Computed design of an antibody Fv against a Pseudomonadota AHSA1-like domain protein

The target is the Activator of Hsp90 ATPase homologue 1/2-like C-terminal domain-containing protein from Pseudomonadota.

Target sequence: MSATVPSLTLVRRLRAPPARVFEAWSSAEGLAGWFGPHHTRVEAAEVDARAGGRFRVVLREDNGARHEVGGRYTEVTPGEGLAFTWAWHSAPERESRVTIRLRAVAEGTELTLTHDRFADADTAGRHRRGWTESLERLAALVEGHGA

Starting antibody Fv, each chain numbered sequentially from its first residue: VH: QVQLVQSGAEVKKPGSSVKVSCKASGYTSTSNVIHWVRQAPGQGLEWIGYIDRDTLNIEYNQKFKDKATITADESTNTAYMELSSLRSEDTAVYYCARQDGGNGYWGQGTLVTVSS VL: DIQMTQSPSTLSASVGDRVTITCSASSSVSYLHWYQQKPGKAPKLLIYTASNLASGVPARFSGSGSGTEFTLTISSLQPDDFATYYCHQLDDNPFTFGQGTKVEVK

Modelled complex:
């Protein structure tokens, strides 16, 4: 058996309370403010942030490309975390899993993002770069007091 | 440094096919989208389609949907465009291109000449 | 299909001139790029998303406009700027180009 499935983990300190960070992850309006790598924007989002609920996001790149991703929430705990499945519409058989944990710390929130069950290590590596850029945008949003 | 290097010029007979390659090197961008664009002699630019290796999404200009097949080889960082059932009006320079914000990169172009 | 119409098709200019090229879209677009192309060469990105200067492009180039009307401006034409210019919309498939504007020496 494969002893490990390719994965990534990112940890970030955000100068915002856990509830504010959670809100940015848990609604279409929240995601629209930060979601996606540099030079992308959310063109459409549908979010039902509860266990068993679904989400769908359409990202648009400056180069004209359009990418639709969606999944189903498996865990939603306000202020503490979310977990959901992840698959691009163009490749629905390549389902993976994202887990977000929020921990209150002295100056804000420690966010841990784990994305696992990738088909291969190259895919995990490319998603790591995308999440890195996306989390920079999240930090800018929640630390900027109102966007 | 990102470079896109395309395969060399081709001379083809009507009814045949051709496969143009576009090898990317030096990329570290999160975007892995390659566009294909053509330019017939003395004419403007025409978009054919794109492929995204990360999401596996492909879009075609409907005009080229039955003419062009865009693929990619993950192991060699190479995108391909195959043109089928070639006609004289398919004579053009074919470019691959990618863009990440203000960083735009184009291959050198591949001239495909279709003549009897 | 979104039609992109450039004006003028050809313009004659001298070094030092201010050059303005317009691009009209048949419907509103958000993703509008400008390219420069010299004979025998691939296009080069100048302006992305209407008004952002691409990497390595001189500051004499600027873009403006929104909706259906867009402008590329060269504030003081240099010898290197004699070329053909294209606008390109990336809102809707097919991602269409304008017909081009050739800037030639007067």
């Amino acid at each position: 058996m494969s002893a490990t499935v390719p994965s990534l983990t990112l940890v970030r300190r955000l100068r915002a309370p856990p509830a504010r960070v959670f809100e940015a992850w848990s609604s279409a309006e929240g995601l629209a403010g930060w979601f996606g790598p540099h030079h992308t924007r959310v063109e459409a989002a549908e979010v039902d942030a509860r266990a068993g609920g679904r989400f769908r996001v359409v990202l648009r790149e400056d180069n004209g490309a359009r990418h639709e991703v969606g999944g189903r929430y498996t865990e939603v705990t306000p202020g503490e975390g979310l977990a959901f499945t992840w698959a691009w519409h163009s490749a629905p058989e390549r389902e993976s899993r994202v887990t977000i944990r929020l921990r209150a710390v002295a100056e804000g929130t420690e966010l841990t993002l784990t994305h696992d069950r990738f088909a291969d290590a190259d895919t995990a590596g490319r998603h790591r770069r995308g999440w890195t850029e996306s989390l920079e945008r999240l930090a800018a949003l929640v630390e900027g007091h109102g966007a | 440094q990102v470079q896109l290097v395309q395969s060399g010029a081709e001379v083809k007979k009507p009814g045949s096919s051709v496969k143009v390659s576009c090898k990317a090197s030096g990329y570290t961008s999160t975007s892995n989208v390659i566009h294909w664009v053509r330019q017939a002699p003395g004419q403007g630019l025409e978009w054919i389609g794109y492929i995204d290796r990360d999401t596996l999404n492909i879009e075609y200009n409907q005009k080229f949907k039955d003419k062009a097949t865009i693929t990619a080889d993950e192991s060699t960082n190479t995108a391909y465009m195959e043109l089928s059932s070639l006609r004289s009006e398919d004579t053009a320079v074919y470019y691959c291109a990618r863009q990440d914000g203000g960083n735009g990169y184009w291959g050198q172009g591949t001239l495909v000449t279709v003549s009897s | 299909d979104i039609q992109m119409t450039q004006s003028p098709s050809t313009l004659s200019a001298s070094v030092g001139d201010r050059v303005t090229i317009t691009c009209s879209a048949s419907s509103s677009v958000s993703y509008l790029h400008w390219y420069q192309q010299k004979p025998g060469k691939a296009p080069k990105l100048l302006i992305y998303t209407a008004s952002n200067l691409a990497s390595g492009v001189p500051a004499r180039f600027s873009g403006s406009g929104s909706g259906t009307e867009f402008t590329l401006t060269i504030s003081s034409l240099q010898p290197d700027d004699f070329a053909t210019y294209y606008c390109h919309q990336l809102d809707d498939n097919p991602f269409t180009f304008g017909q081009g504007t050739k800037v030639e020496v007067k």

Everything that follows is computed, structures and outcomes alike: none of these antibodies was made or assayed, and every effect on binding is a prediction.

The first variant combined three substitutions: heavy-chain L56E, light-chain D91L and light-chain F95Y. Predicted affinity decreased sharply, so the template stayed as it was. In the template, heavy-chain L56 in CDR-H2 packed against target A91 and R94. In CDR-L3, the backbone of light-chain D91 hydrogen-bonded to target R60 and R66, while F95 packed on target G64. The variant gave no reliable modelled pose, so its new contacts cannot be read. One plausible factor is that L56E put a charged group where a greasy side chain had been packing, but the three changes were not separated.

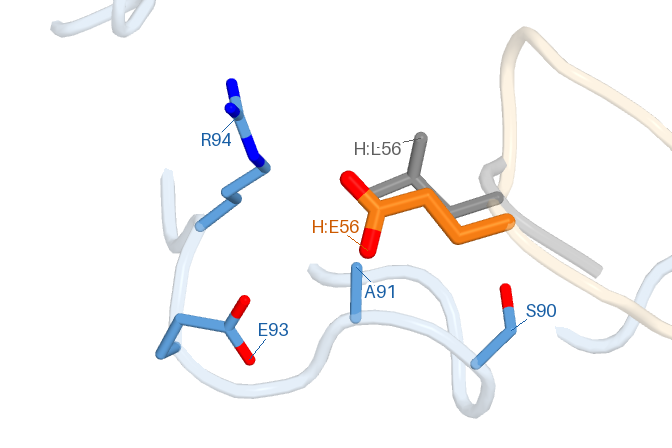
Heavy-chain L56E with target residues S90, A91, E93 and R94; the old side chain is gray, the new one orange and the target blue. Each close-up shows one of several predicted models, with close polar atoms joined by dashes; only those that persist from model to model count as bonds in the text.

Next came heavy-chain L56I, heavy-chain G101Y and light-chain F95V together. This variant also showed a large decrease in predicted affinity and was not carried forward. Heavy-chain G101, in CDR-H3, had made only slight contact with target H39 and D62, while L56 and F95 held the packing positions already described. Again the model settled on no dependable pose. Tyrosine is far larger than glycine, so crowding at position 101 may have contributed, though the milder changes at the other two positions cannot be cleared.

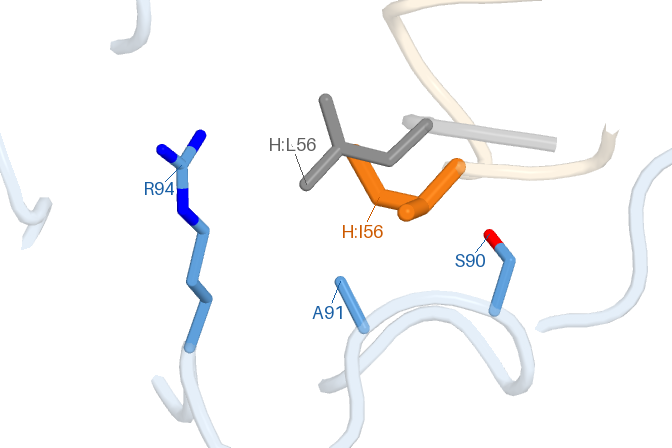
Heavy-chain L56I, laid onto the earlier design's pose, with target residues S90, A91 and R94.

Heavy-chain S29N was then paired with light-chain F95Y. Predicted affinity decreased, and the template was kept. Heavy-chain position 29, in CDR-H1, grazed target R129 both before and after. Light-chain Y95 still packed on target G64 and even added a side-chain hydrogen bond to that residue's backbone. Elsewhere, heavy-chain T30 lost its packing on target R129. That loss may be part of the cost, but the visible gain at position 95 shows that an added hydrogen bond does not guarantee a better prediction.

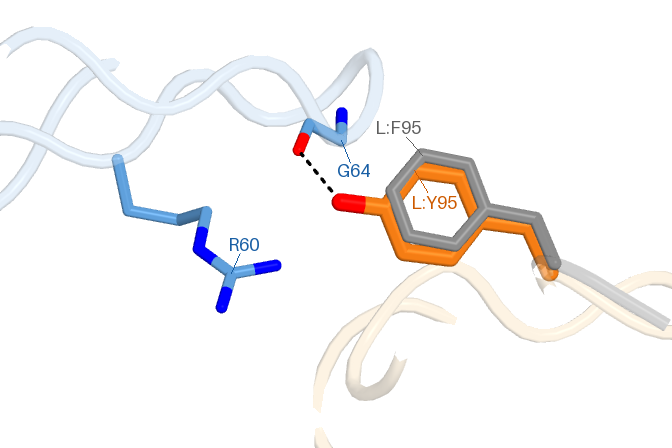
Light-chain F95Y with target residues R60 and G64.

The following variant carried heavy-chain N57K, heavy-chain G101L and light-chain Y31N. Its predicted affinity was much lower than the template's, and none of the three was retained. Heavy-chain N57, in CDR-H2, had used its side chain to hydrogen-bond to the backbone of target R66, and its own backbone to bond to target S90. Light-chain Y31, in CDR-L1, had hydrogen-bonded to target R41 and packed on R41, R60 and D62. No trustworthy pose emerged. Lysine brought positive charge to an arginine-rich surface, which is one possible reason among three entangled changes.

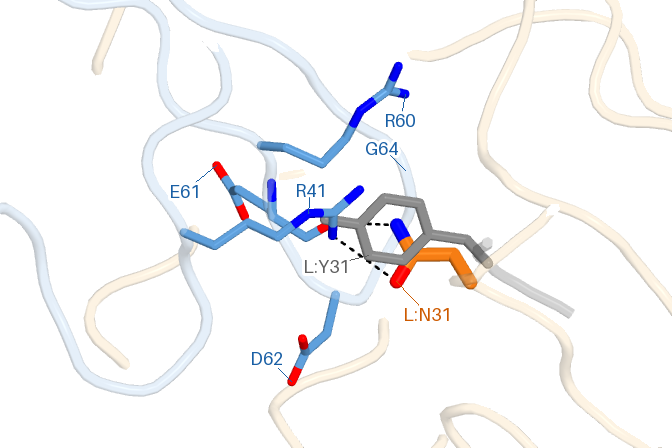
Light-chain Y31N with target residues R41, R60, E61, D62 and G64.

Heavy-chain T28G was made alone. Predicted affinity was essentially unchanged, and the template kept its threonine. T28, in CDR-H1, had only brushed target R129, and glycine made no steady contact with the target. With so little contact to lose, a neutral result is unsurprising.

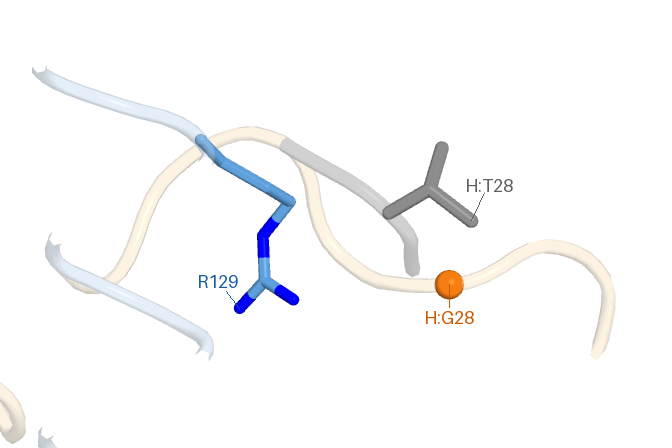
Heavy-chain T28G with target residue R129.

Heavy-chain Y50P was another single substitution, and it brought a large decrease in predicted affinity; Y50 remained in the template. In CDR-H2, Y50 packed on target A65 and used its side chain to hydrogen-bond to the backbone of R66. The variant had no confidently modelled pose. Proline has neither the aromatic ring nor the hydroxyl group of tyrosine, so it probably could not replace either interaction.

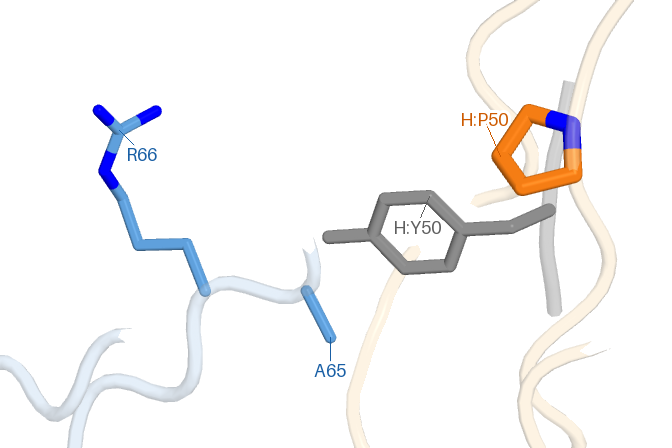
Heavy-chain Y50P with target residues A65 and R66.

Three substitutions followed at once: heavy-chain T55P, heavy-chain D100N and light-chain Y48S. Predicted affinity went down, and the template was unaltered. Heavy-chain T55, in CDR-H2, had hydrogen-bonded to target H67, packed on H67 and W88, and bonded through its backbone to S90. P55 kept only packing, on H67 and S90. Heavy-chain D100 and light-chain Y48 had been marginal contacts, and their replacements made none that were steady. The whole pose also shifted, gaining a salt bridge from heavy-chain E59 to target R60 but losing contacts from heavy-chain T30, S31 and D52. Proline lacks a backbone NH and a hydroxyl, which may explain the lost hydrogen bonding at position 55; the share of each substitution is unknown.

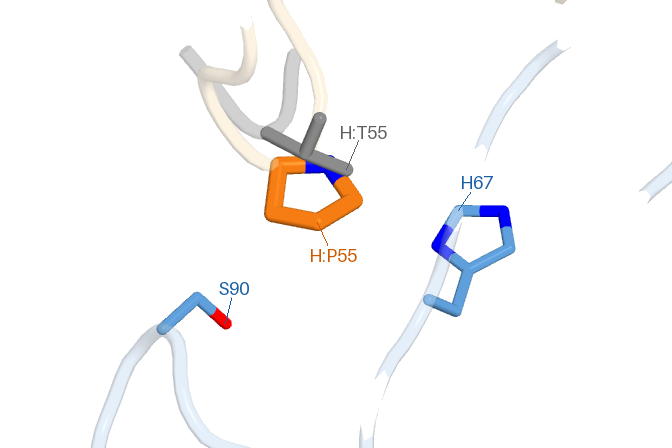
Heavy-chain T55P, with the old binder laid onto the new pose, and target residues H67 and S90.

Heavy-chain D100F, tried alone, left predicted affinity about where it was, and the template did not change. D100, in CDR-H3, had barely met target H38 and H39, whereas F100 packed on H39. Meanwhile the hydrogen bond from heavy-chain T55 to target H67 disappeared. The new aromatic packing may have been offset by that loss.

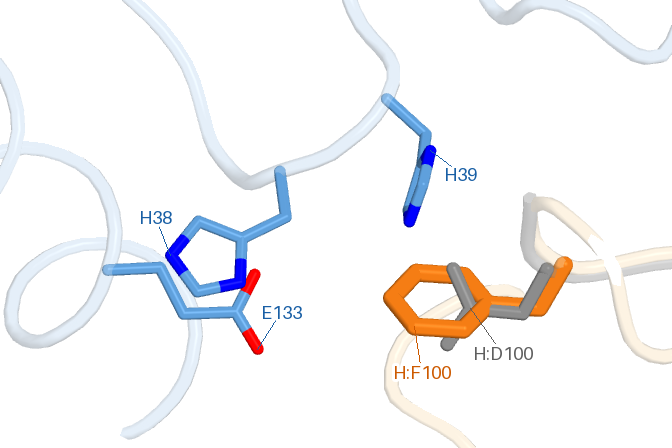
Heavy-chain D100F with target residues H38, H39 and E133.

With light-chain T49I, also a single substitution, predicted affinity increased, and I49 became part of the template. This CDR-L2 position had only skimmed target D62; isoleucine packed on it. The larger side chain probably filled space that threonine left open, and since nothing else was altered, the predicted gain belongs to this substitution.

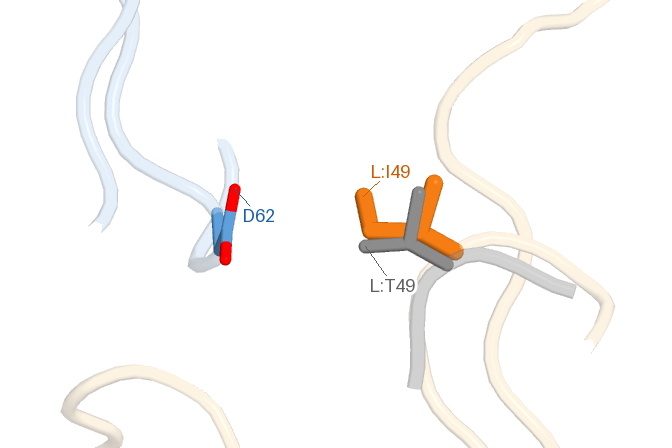
Light-chain T49I with target residue D62.

On this new template, heavy-chain D52N, heavy-chain R53G and heavy-chain G101Y were introduced together. The variant fell far below the template in predicted affinity, and all three were dropped. Heavy-chain D52, in CDR-H2, had packed on and hydrogen-bonded to target H67, despite lying close to the like-charged E61. Its neighbor R53 sat near target R126, also a like-charge pairing. No pose could be trusted. Losing the negative charge beside H67 may have hurt, as may the bulk of Y101, but the model cannot apportion the damage.

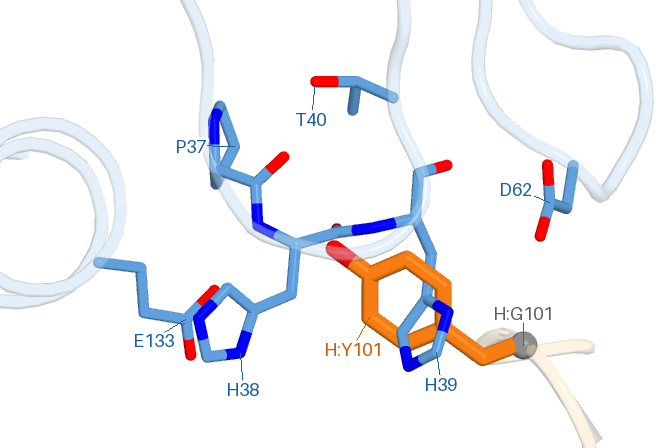
Heavy-chain G101Y, laid onto the earlier design's pose, with target residues P37, H38, H39, T40, D62 and E133.

Heavy-chain N32D, heavy-chain D54L and light-chain Y31R formed the next variant. Predicted affinity increased, and all three joined the template. In CDR-H1, N32 had merely touched target R126; D32 packed on it and formed a salt bridge. In CDR-H2, D54 gave up its own salt bridge with R126, and L54 packed on R126 and H127 instead. On the light chain, R31 lost the hydrogen bond to target R41 and came near the like-charged R60, yet kept packing on R60 and D62. The acid had in effect moved from position 54 to 32, freeing 54 for greasy packing. That exchange is a reasonable explanation, but the three contributions were not isolated.

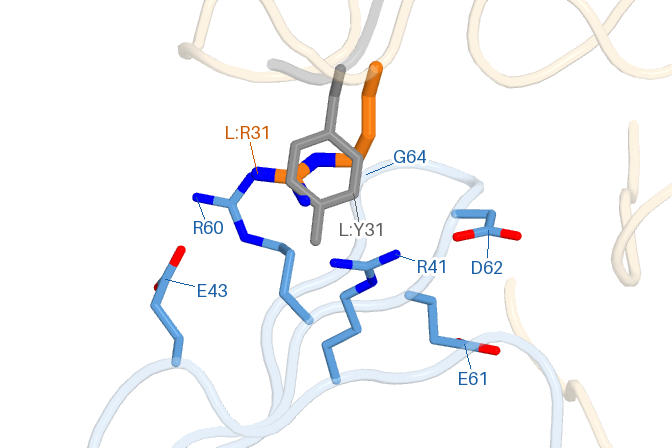
Light-chain Y31R with target residues R41, E43, R60, E61, D62 and G64.

Light-chain R31Y, L90F and D91Y were then tested together against this template. Predicted affinity decreased, so R31, L90 and D91 stayed. Y31 recovered its hydrogen bond to target R41 and its packing there. F90 matched L90, with a backbone hydrogen bond to target R60 and packing on N63 and G64, and Y91 kept its backbone bond to R60. The listed contacts do not explain the decline.

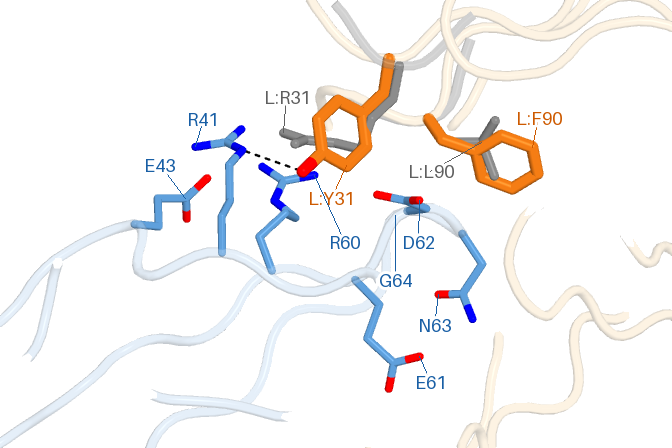
Light-chain R31Y and L90F with target residues R41, E43, R60, E61, D62, N63 and G64.

Another triple variant joined heavy-chain H35R, T55A and D100G. It suffered a large decrease in predicted affinity and left the template untouched. Heavy-chain H35, in CDR-H1, had hydrogen-bonded through its side chain to the backbone of target N63; T55 had packed on H67 and W88 and bonded through its backbone to S90; D100 had hardly met H39. No credible pose was produced. Arginine is larger than histidine and may not have fitted at position 35, though this variant cannot separate that from the lost packing at 55.

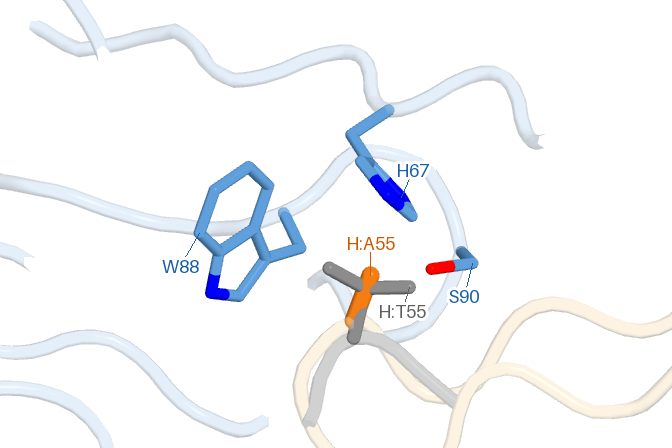
Heavy-chain T55A, laid onto the earlier design's pose, with target residues H67, W88 and S90.

Light-chain R31K and L90F were combined next. Predicted affinity decreased once more, and neither was adopted. K31 still lay near the like-charged target R60, but it packed on E61 and D62 rather than R60 and D62. F90 repeated the contacts of L90, while heavy-chain Q99 lost its packing on target N63. That lost packing may have contributed. L90F was common to this variant and the R31Y one, which makes it a suspect but not a proven cause.

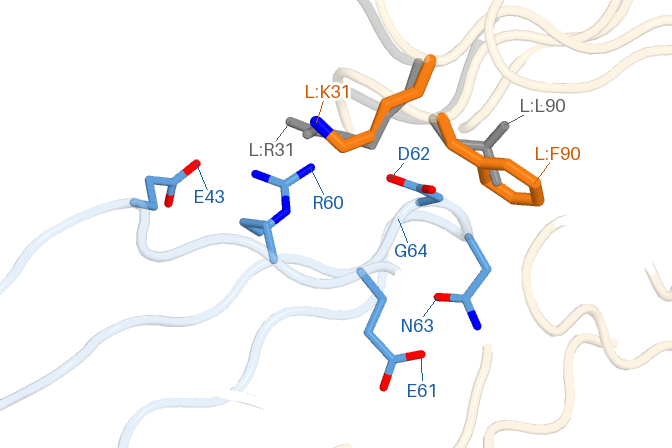
Light-chain R31K and L90F with target residues E43, R60, E61, D62, N63 and G64.

Heavy-chain S29H and heavy-chain R53L came as a pair. Predicted affinity increased, and both were carried forward. H29 touched target R129 as lightly as S29 had. At position 53, an arginine facing the like-charged target R126 gave way to a leucine that packed on it. Heavy-chain E74, in the framework, also gained a backbone hydrogen bond to R126, and light-chain R31 a side-chain bond to the backbone of E61. Relief of charge repulsion at position 53 is the likeliest reason, although S29H was never tried alone.

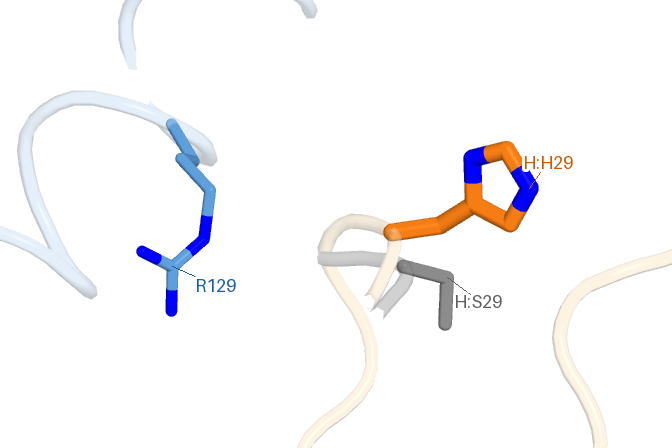
Heavy-chain S29H with target residue R129.

Against the updated template, the next variant brought heavy-chain D32Y, heavy-chain D52E and light-chain D91S. Predicted affinity decreased greatly, and the three aspartates were kept. D32 had by now formed salt bridges with both target R126 and R129; Y32 retained packing on R126 and a hydrogen bond to R129, but no salt bridge. E52 packed on H67 without the hydrogen bond D52 had made, and S91 lost the backbone bond to R60. The missing negative charge at position 32 fits the decline, but the other two losses may matter as well.

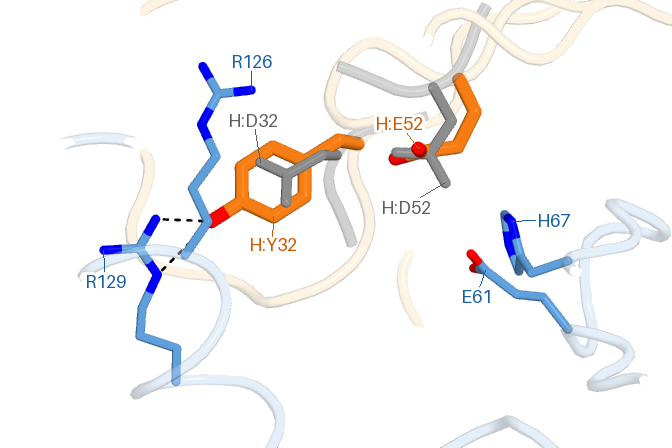
Heavy-chain D32Y and D52E with target residues E61, H67, R126 and R129.

Heavy-chain N57D was made on its own. Predicted affinity held roughly level, and N57 stayed in the template. N57 had bonded through its side chain to the backbone of target R66 and through its backbone to S90, on which it also packed. D57 instead hydrogen-bonded to H67 and S90 and packed on both. One set of polar contacts seems to have replaced another at little net cost.

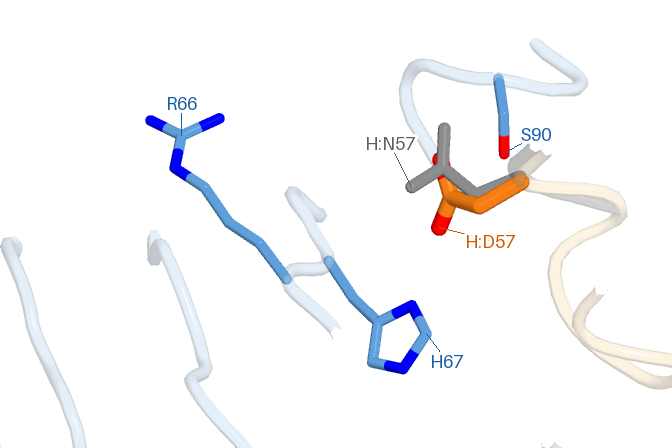
Heavy-chain N57D with target residues R66, H67 and S90.

The best design overall was therefore the template carrying heavy-chain S29H, N32D, R53L and D54L with light-chain Y31R and T49I. Its predicted affinity was much higher than that of the starting antibody, and its interface was modelled with confidence.

Best design: VH: QVQLVQSGAEVKKPGSSVKVSCKASGYTHTSDVIHWVRQAPGQGLEWIGYIDLLTLNIEYNQKFKDKATITADESTNTAYMELSSLRSEDTAVYYCARQDGGNGYWGQGTLVTVSS VL: DIQMTQSPSTLSASVGDRVTITCSASSSVSRLHWYQQKPGKAPKLLIYIASNLASGVPARFSGSGSGTEFTLTISSLQPDDFATYYCHQLDDNPFTFGQGTKVEVK

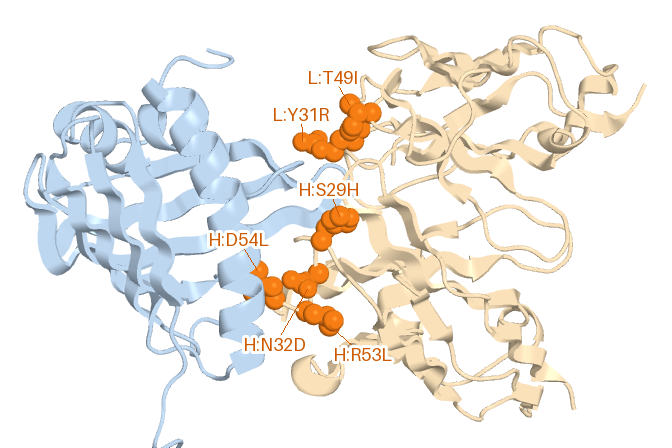
The whole final complex, with the target pale blue, the binder pale orange and the side chains that differ from the start shown as orange spheres.

What this target wants, as far as the predictions show, is a heavy chain that answers its arginines with well-placed acid and greasy packing. They favor aspartate at heavy-chain 32, facing target R126 and R129, and leucines at 53 and 54 that pack around R126, although these changes arrived in combinations. Leucine also looks preferable at 56, beside A91 and R94, since both replacements sat in variants that did badly. Tyrosine at heavy-chain 50 has the clearest support, because proline alone was very costly. Small, polar T55 and acidic D52 serve the area around H67, and position 57 accepts asparagine or aspartate.

On the light chain, the firmest lesson is a greasy isoleucine at 49 against D62. Arginine at 31 is favored more tentatively, as are leucine at 90, aspartate at 91 and phenylalanine at 95, whose replacements were always tested alongside other changes. The predictions advise against leaving arginine at heavy-chain 53 opposite R126, and advise caution with large side chains at heavy-chain 101, which appeared only in variants that lost heavily. Heavy-chain 28 and 100 tolerated the single changes tried there, so effort is better spent elsewhere.